Side-chain swaps in a minibinder against a Pedobacter ECF sigma factor

A tyrosine on one of the target's helices, met by both lysine and leucine side chains of the binder, was the most distinctive residue of the site. The target was an RNA polymerase sigma-70 factor of the ECF subfamily from Pedobacter, and the binder was a 92-residue minibinder. All structures were predicted, and each effect came from comparing computed interfaces rather than from measurement.

Target sequence: MKSDKHKSSDLELLLSLKKGNKTAYAEIYERYWSLLLQHAIGMLQDEDIAQDVVQDIFQMLWEKHPVLNIHTSLSSFLYTAVRYRILDQFKRSKIEDRFLSTLLTEMECAVTSTDDAIAEKEFARKMEYGLSKLPPKMRRVFELSRIHEYSYREISEEMNLSDNTVKRQISNALKIMRESVKKGYLFFCY

Starting binder sequence: MLEEIIKKAEKGSLSSEESIKIAEELLDYVKKKGKKSKEEKKIIIQILKLIIKNGPVNQEVMRLMAQISRNAGLSKESVLEILKMANKAMLN

Here is the predicted structure of the unmutated complex.
């Protein structure tokens, strides 16, 4: 029997990492590496330097996880770490005015939350907006897949749909969600 | 007006709400005040450093600090120092 694919929350991953669970580190890496890299490239416009920055963040996370005290959401911590590492890496004489403006704009657009409950509430609100754009059947399929973590077979059985129909509904839902939330909800790209 | 704001920031243990309110007051001041003197810029920098020292630095505080830095016309070097301090404080 296949087990359900359950992905741990960021909070669960942090708690597991503090207990020395190396699988939690790998899951954080998989979840965040590409997002942080794309963010760093956007700020630096230099892929090689951006890779070094993100690698340094994950090296720090690995080396310091037993003593790391994260007071914010994992997302907020990791994006702040990228920003700090970039600031620490450049000498003041090499920092261009364009970079300063980019940095200030990035910080002005960041999620304004001081704890996981507030950040989770903001994320849920943005998710609900995107979900409101889906046709009802497609929304139900998407919710079963992404929120309740049903397999395609479980969705097929629950909704009496073929596996191909479920796959198509999820693919279409993702396209609609991406288009609907793209412009005003860049925070999903963290 | 800056003197009143700095007194609030000098309180030794700021709550998250107090830090945000002080930063909002400072932002209002810098948006309404026209040209800022060298002395006023020094006091603005001092207030920002006190907020970082005496209260929690969260994303809202950092967002307000970025807005204050842009509107106050602070030097590139001062802005980078403040933002580095704020980001470091948030990581701790």
């Amino acid at each position: 029997m296949k087990s359900d694919k359950h992905k741990s929350s960021d909070l669960e991953l942090l708690l597991s990492l503090k207990k020395g669970n190396k699988t939690a580190y790998a899951e954080i890496y998989e979840r965040y590496w590409s997002l942080l890299l794309q963010h760093a490239i956007g700020m630096l416009q230099d892929e090689d330097i951006a890779q070094d920055v993100v690698q340094d963040i994950f090296q720090m996370l690995w080396e310091k996880h037993p003593v790391l005290n994260i007071h914010t959401s994992l997302s907020s911590f990791l994006y702040t770490a990228v920003r700090y590492r970039i600031l620490d890496q450049f000498k003041r004489s090499k920092i261009e005015d364009r970079f300063l403006s980019t940095l200030l704009t990035e910080m002005e657009c960041a999620v304004t939350s001081t704890d996981d409950a507030i950040a989770e509430k903001e994320f849920a609100r943005k998710m609900e907006y995107g979900l409101s754009k889906l046709p009802p059947k497609m929304r139900r399929v998407f919710e079963l897949s992404r929120i309740h973590e049903y397999s395609y077979r479980e969705i097929s059985e629950e909704m009496n749909l073929s596996d191909n129909t479920v796959k198509r509904q999820i693919s279409n839902a993702l396209k609609i969600m991406r288009e609907s939330v793209k412009k005003g909800y860049l925070f999903f790209c963290y | 007006m800056l003197e009143e704001i700095i007194k609030k920031a000098e309180k030794g243990s700021l709550s998250s709400e107090e830090s945000i309110k002080i930063a909002e007051e400072l932002l209002d001041y810098v948006k309404k005040k026209g040209k800022k003197s060298k002395e006023e810029k020094k006091i603005i920098i001092q207030i920002l450093k006190l907020i970082i020292k005496n209260g929690p630095v969260n994303q809202e505080v950092m967002r307000l600090m970025a807005q204050i830095s842009r509107n106050a016309g602070l030097s590139k070097e001062s802005v980078l120092e403040i933002l580095k301090m704020a980001n470091k404080a948030m990581l701790n």

The binder's fourth helix, including positions 59 to 70, lay mainly along target residues L104 to T112. Its fifth, including positions 76 to 91, ran from target L100 past the tyrosine, Y84, to F77. Each candidate was made from the working design, the best one up to that point.

Introducing E81N/N87Y into the binder raised its predicted affinity, and both swaps were kept. Binder Y87 gave up the asparagine's hydrogen bond to target R83 but still lay against T80, R83 and Y84, and also reached L87. Position 81 had no steady contact before or after, so the ring's broader packing was the likelier cause, although neither swap was tested alone.

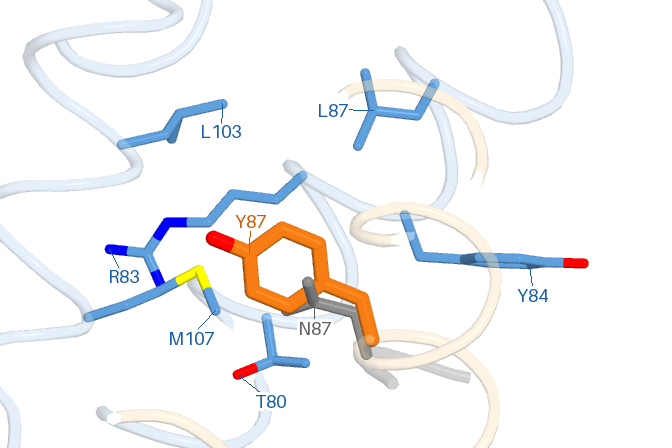
N87Y beside target T80, R83, Y84 and L87, with the old side chain gray, the new one orange and target residues blue. In every panel, a dashed line is a polar contact in that particular model; only those that persist from model to model count as bonds in the text.

Next to the working design, the L80F/K88M candidate was predicted to bind better, and it was carried forward. Binder F80 kept the leucine's contacts with target R92 and L100 and added L87 and I95, plausibly filling a largely nonpolar patch more fully. Binder M88 rested on target Y84, as the lysine had.

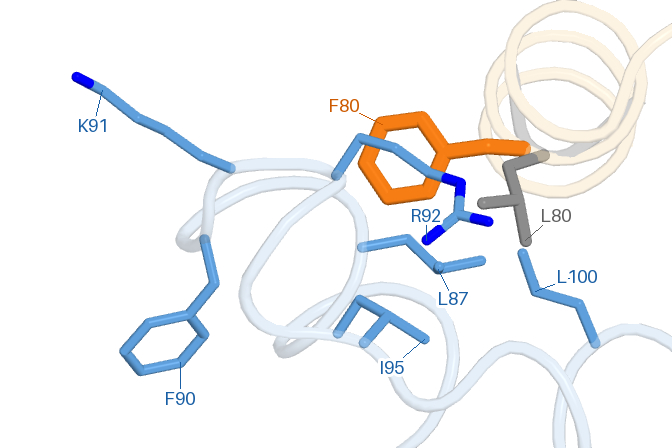
L80F among target L87, R92, I95 and L100, with the old binder laid onto the new pose.

In the S69A/K76R candidate, the modelled interaction was greatly weakened. Binder position 69 only grazed target L104 in either form. Binder R76 kept the lysine's salt bridge to target E149 but lost its hydrogen bond to S101 and came near R92, suggesting repulsion between positive charges.

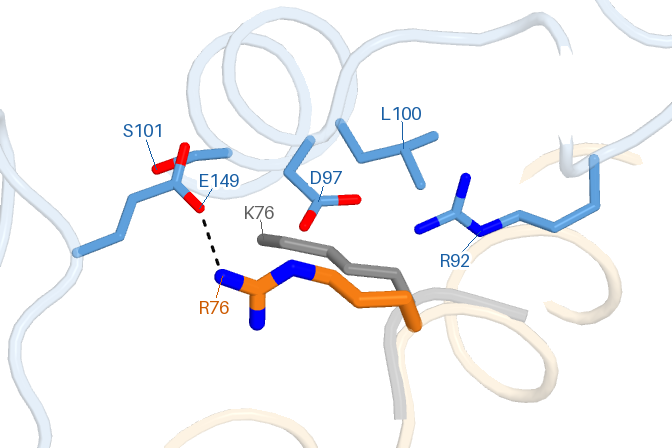
K76R with target R92, D97, S101 and E149.

The computed interface after A66N/M90F was plausibly far less stable, and the binder could not be placed reliably. Binder A66 had sat against target L104, M107 and E108, whereas M90 had only brushed target T80. Crowding by the larger asparagine was one possible cause.

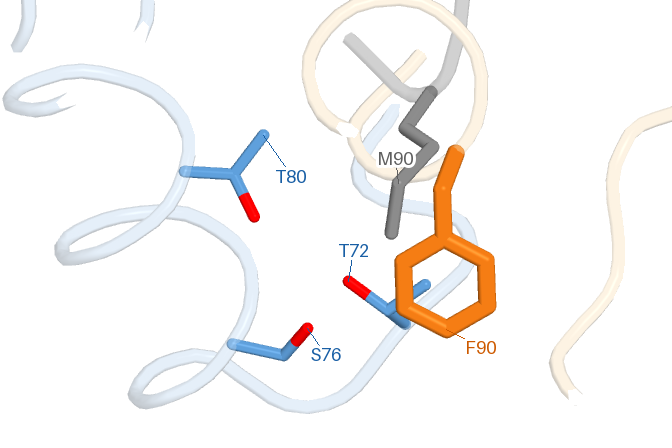
M90F near target T72, S76 and T80, laid onto the earlier pose.

Introducing E77M/L83Y sharply lowered predicted affinity and left no dependable model of the complex. Binder E77 had touched target R92, and binder L83 had nestled against target L103 and M107. A bulky ring with a hydroxyl may have suited that nonpolar spot poorly, but the swaps were not separated.

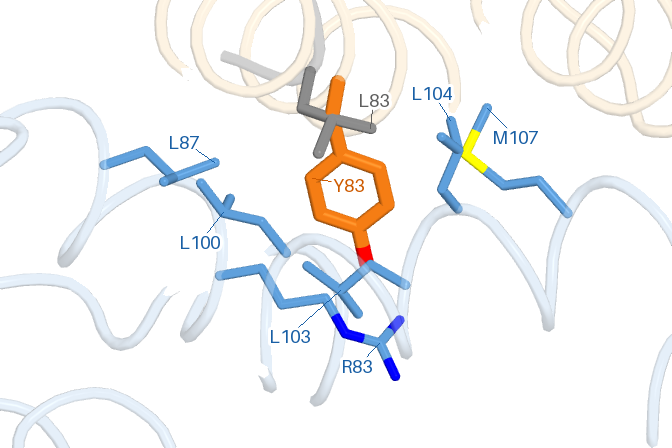
L83Y near target L103 and M107, laid onto the earlier pose.

Compared with the working design, the A66K/K76A candidate was predicted to bind far worse, and its placement was uncertain. Alanine could not supply binder K76's bonds to target S101 and E149, while a long, charged lysine replaced the small A66. Either swap might have been enough.

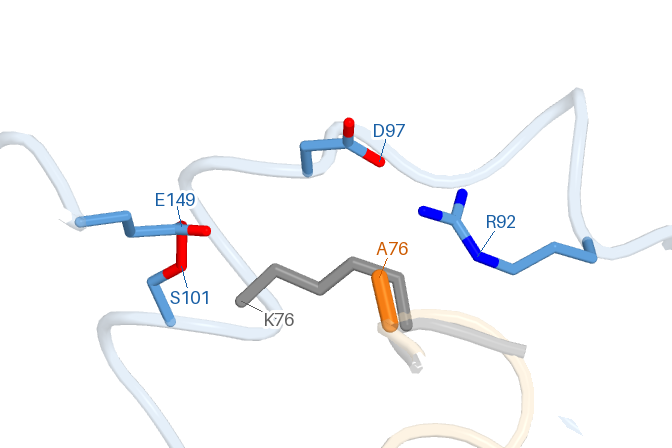
K76A near target D97, S101 and E149, laid onto the earlier pose.

In the K76L/Y87F candidate, the predicted interaction was much weakened, with no trustworthy binding geometry. The binder lost the amino group that had paired with target E149, along with the hydroxyl of the ring beside target R83 and Y84. The value of that hydroxyl alone remained unknown.

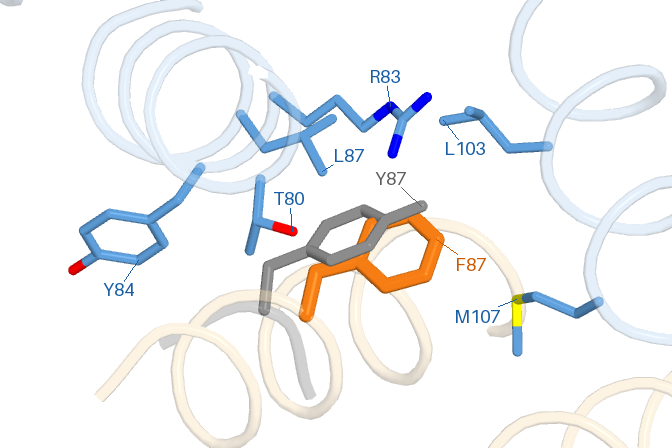
Y87F near target T80, R83, Y84 and L87, laid onto the earlier pose.

The modelled interface after M88K/M90Q was plausibly more stable, and this became the working design. The restored binder K88 leaned on target Y84 as methionine had, and binder Q90, like M90, scarcely reached target T80. These contacts did not explain the gain, though polar side chains may have suited the interface's edge.

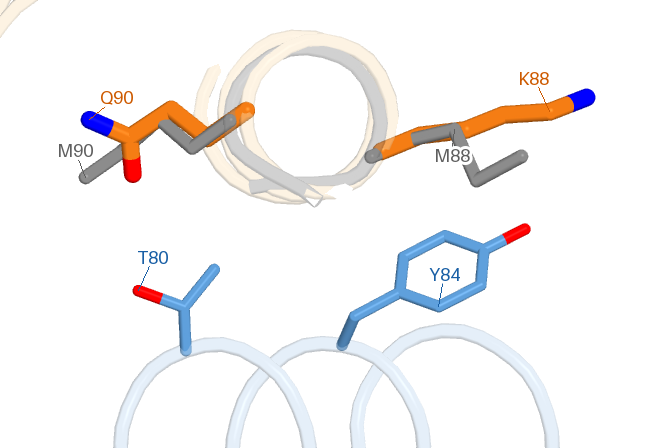
M88K/M90Q with target T80 and Y84.

Introducing Q59G/A66L greatly lowered expected affinity, and no reliable arrangement emerged. Glycine removed the binder side chain that had hydrogen-bonded to the backbone of target V111. Leucine matched the nonpolar character of target L104 and M107, so any harm at binder position 66 probably came from size.

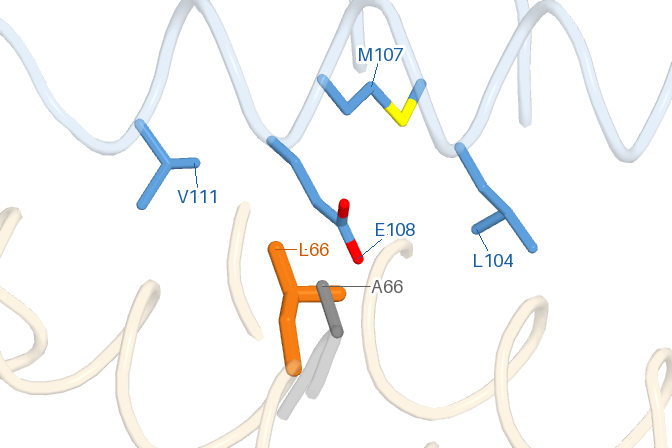
A66L with target L104, M107, E108 and V111.

Next to the working design, the R70K/L83V candidate bound far worse in the prediction. Binder R70 had hydrogen-bonded to target T105 and the S101 backbone, whereas K70 formed only a salt bridge with target E108. Binder V83 touched target M107 but no longer L103. Preserving charge and nonpolar character was apparently insufficient without the original shapes.

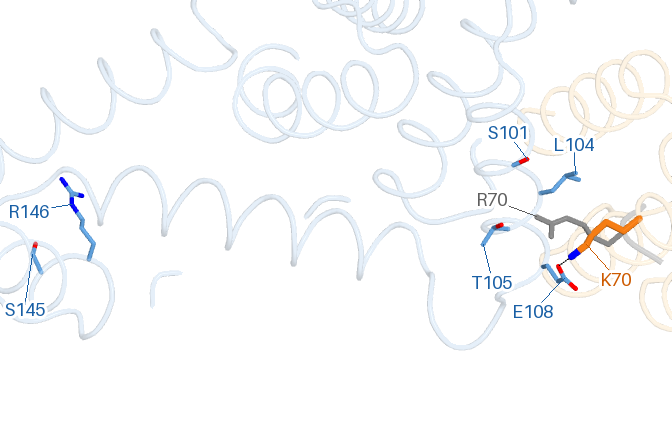
R70K with target S101, T105, E108 and R146.

In the E77Q/K84R candidate, the computed interaction was roughly preserved, and the working design stayed as it was. Binder Q77 still touched target R92, and binder R84 still met target Y84, L87 and D88. The salt bridges to R92 and D88 both disappeared, suggesting that they contributed little, as is common for charge pairs exposed to water.

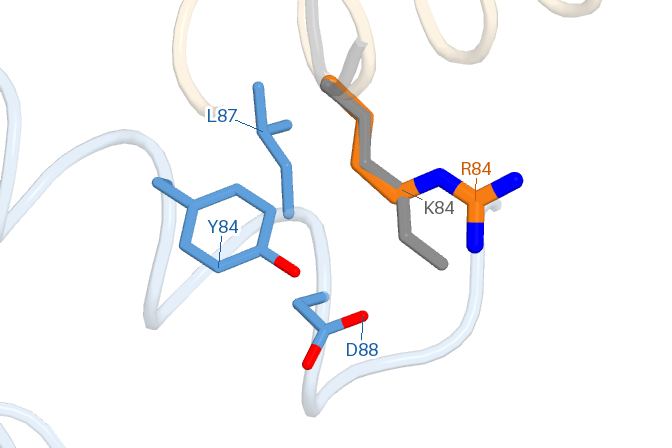
K84R with target Y84, L87 and D88.

The predicted interface after Q67G/E77Y was plausibly less stable. Binder G67 lost most of the glutamine's contact with target E108, and glycine also tends to loosen helices. Binder Y77 lay against target R92 and S93 without the former salt bridge, while binder Q59 lost its hydrogen bond to target V111.

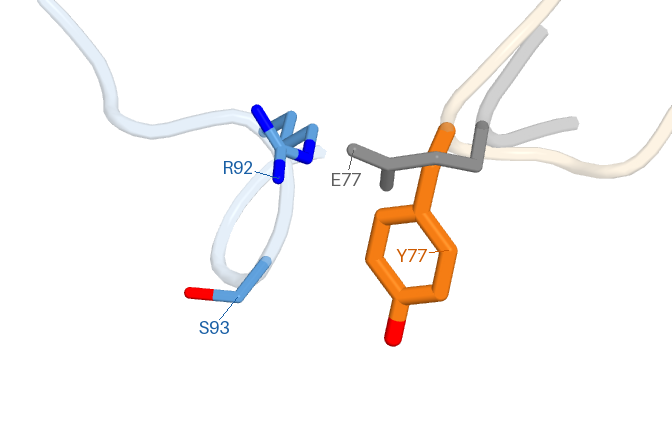
E77Y with target R92 and S93.

Introducing R70W/K76H steeply lowered predicted affinity and left the binder's position unresolved. Two long, positive side chains that had bonded to target S101, T105 and E149 gave way to rings, which probably could not reproduce that polar network.

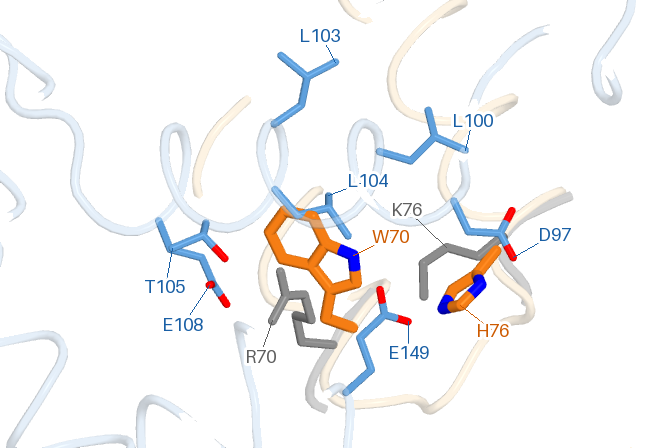
R70W/K76H near target D97, L104, T105 and E149, laid onto the earlier pose.

Against the working design, the Q67N/K76L candidate was expected to bind far worse, and it yielded no credible complex. Asparagine shortened the binder side chain facing target E108, and leucine could not bond to target S101 or E149. This again pointed to a need for binder K76, without isolating it.

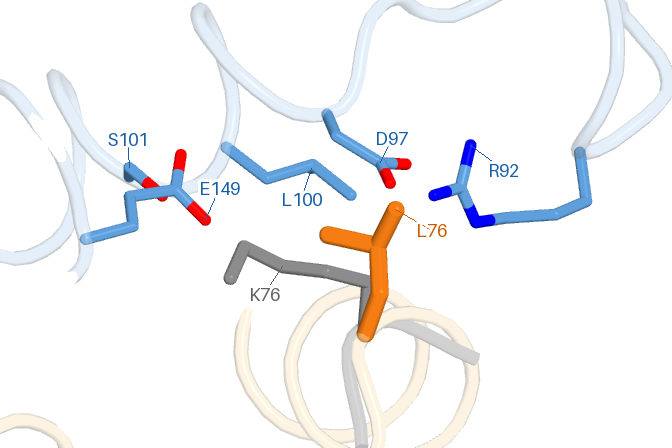
K76L near target D97, S101 and E149, laid onto the earlier pose.

In the Q59Y/A66S candidate, the modelled interaction was severely weakened. Binder Y59 touched target A110 in place of the hydrogen bond to V111. Binder S66 gained hydrogen bonds to target E108 and the L104 backbone, but these may not have repaid the lost bond or the cost of stripping water from a hydroxyl.

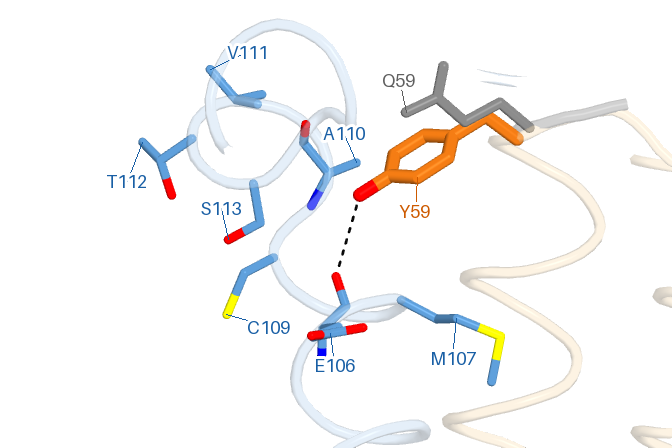
Q59Y with target A110, V111 and T112.

The computed interface after F80V/L83F was plausibly much less stable. The smaller binder V80 no longer reached target L87, and binder F83 met target L104 instead of L103 and M107. Moving the aromatic bulk one helical turn along seemed to spoil the fit, even though both positions stayed nonpolar.

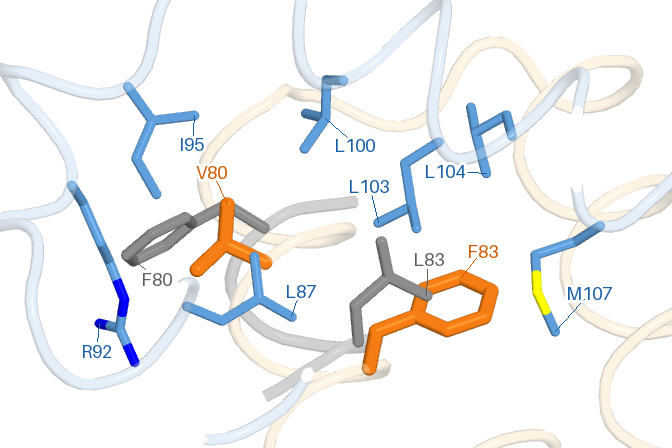
F80V/L83F with target L87, L100, L103, L104 and M107.

Introducing F80W/L91F lowered predicted affinity by a wide margin. Binder W80 added contacts with target I86 and F99 and a hydrogen bond to the L87 backbone, while binder F91 kept the leucine's partners, target F77, T80, A81 and Y84. However, binder Q59 and K76 lost their hydrogen bonds, so the larger rings may have displaced the rest of the interface.

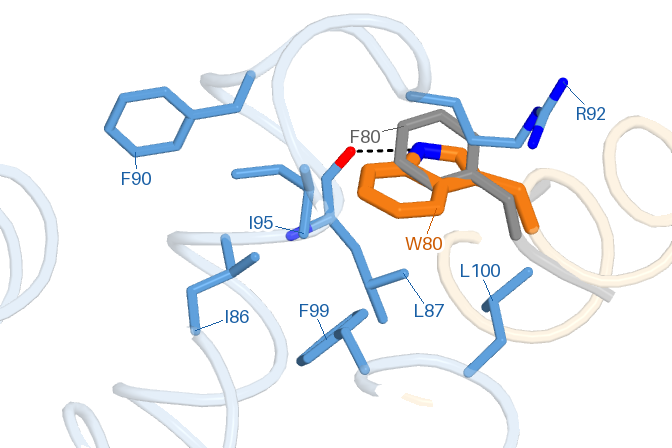
F80W with target I86, L87, I95 and F99.

Next to the working design, the E77R/L83V candidate was predicted to bind worse. Binder R77 could not pair with the like-charged target R92 and hardly met it, and binder K76 lost its hydrogen bond to target S101. Binder V83 again missed target L103, consistent with valine being too short.

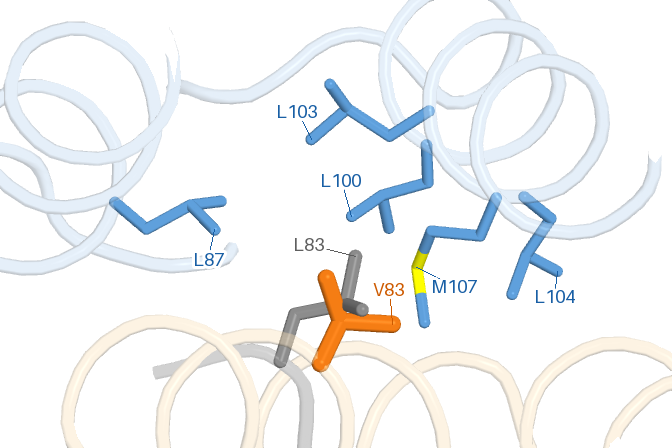
L83V with target L103 and M107.

The best design overall was the M88K/M90Q candidate, which was predicted to bind far better than the start and had a confidently modelled interface. Its net swaps were L80F/E81N/N87Y/M90Q, position 88 having returned to lysine.

Final binder sequence: MLEEIIKKAEKGSLSSEESIKIAEELLDYVKKKGKKSKEEKKIIIQILKLIIKNGPVNQEVMRLMAQISRNAGLSKESVFNILKMAYKAQLN

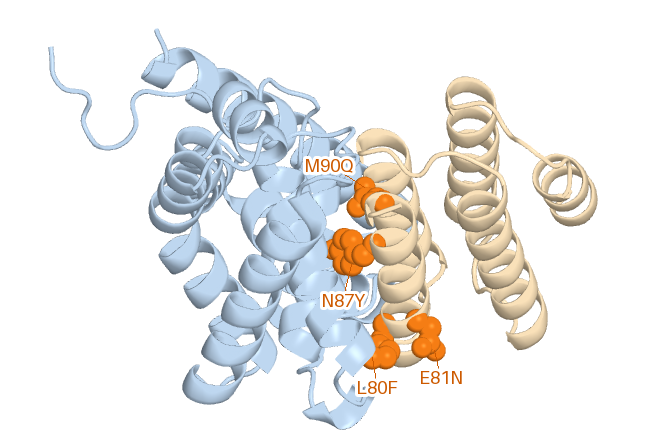
The final complex, with the target pale blue, the binder pale orange and side chains that differ from the start as orange spheres.

The predictions favored a closely fitted nonpolar face on the binder's fifth helix, although the paired swaps made each positional preference an inference. That face had phenylalanine at 80 against target L87, I95 and L100, leucine at 83 against target L103 and M107, and tyrosine at 87 and leucine at 91 around target Y84. On the fourth helix, a small alanine at 66 suited target L104 and M107. The favored polar anchors were binder K76 for target S101 and E149, binder R70 for target S101 and T105, and binder Q59 for the backbone of target V111.

Binder positions 88 and 90 accepted polar side chains, and the salt bridges from 77 and 84 appeared dispensable. The predictions disfavored candidates that replaced a polar anchor, enlarged binder A66, or put larger or smaller side chains in place of binder F80 or L83, even when the swap added contacts.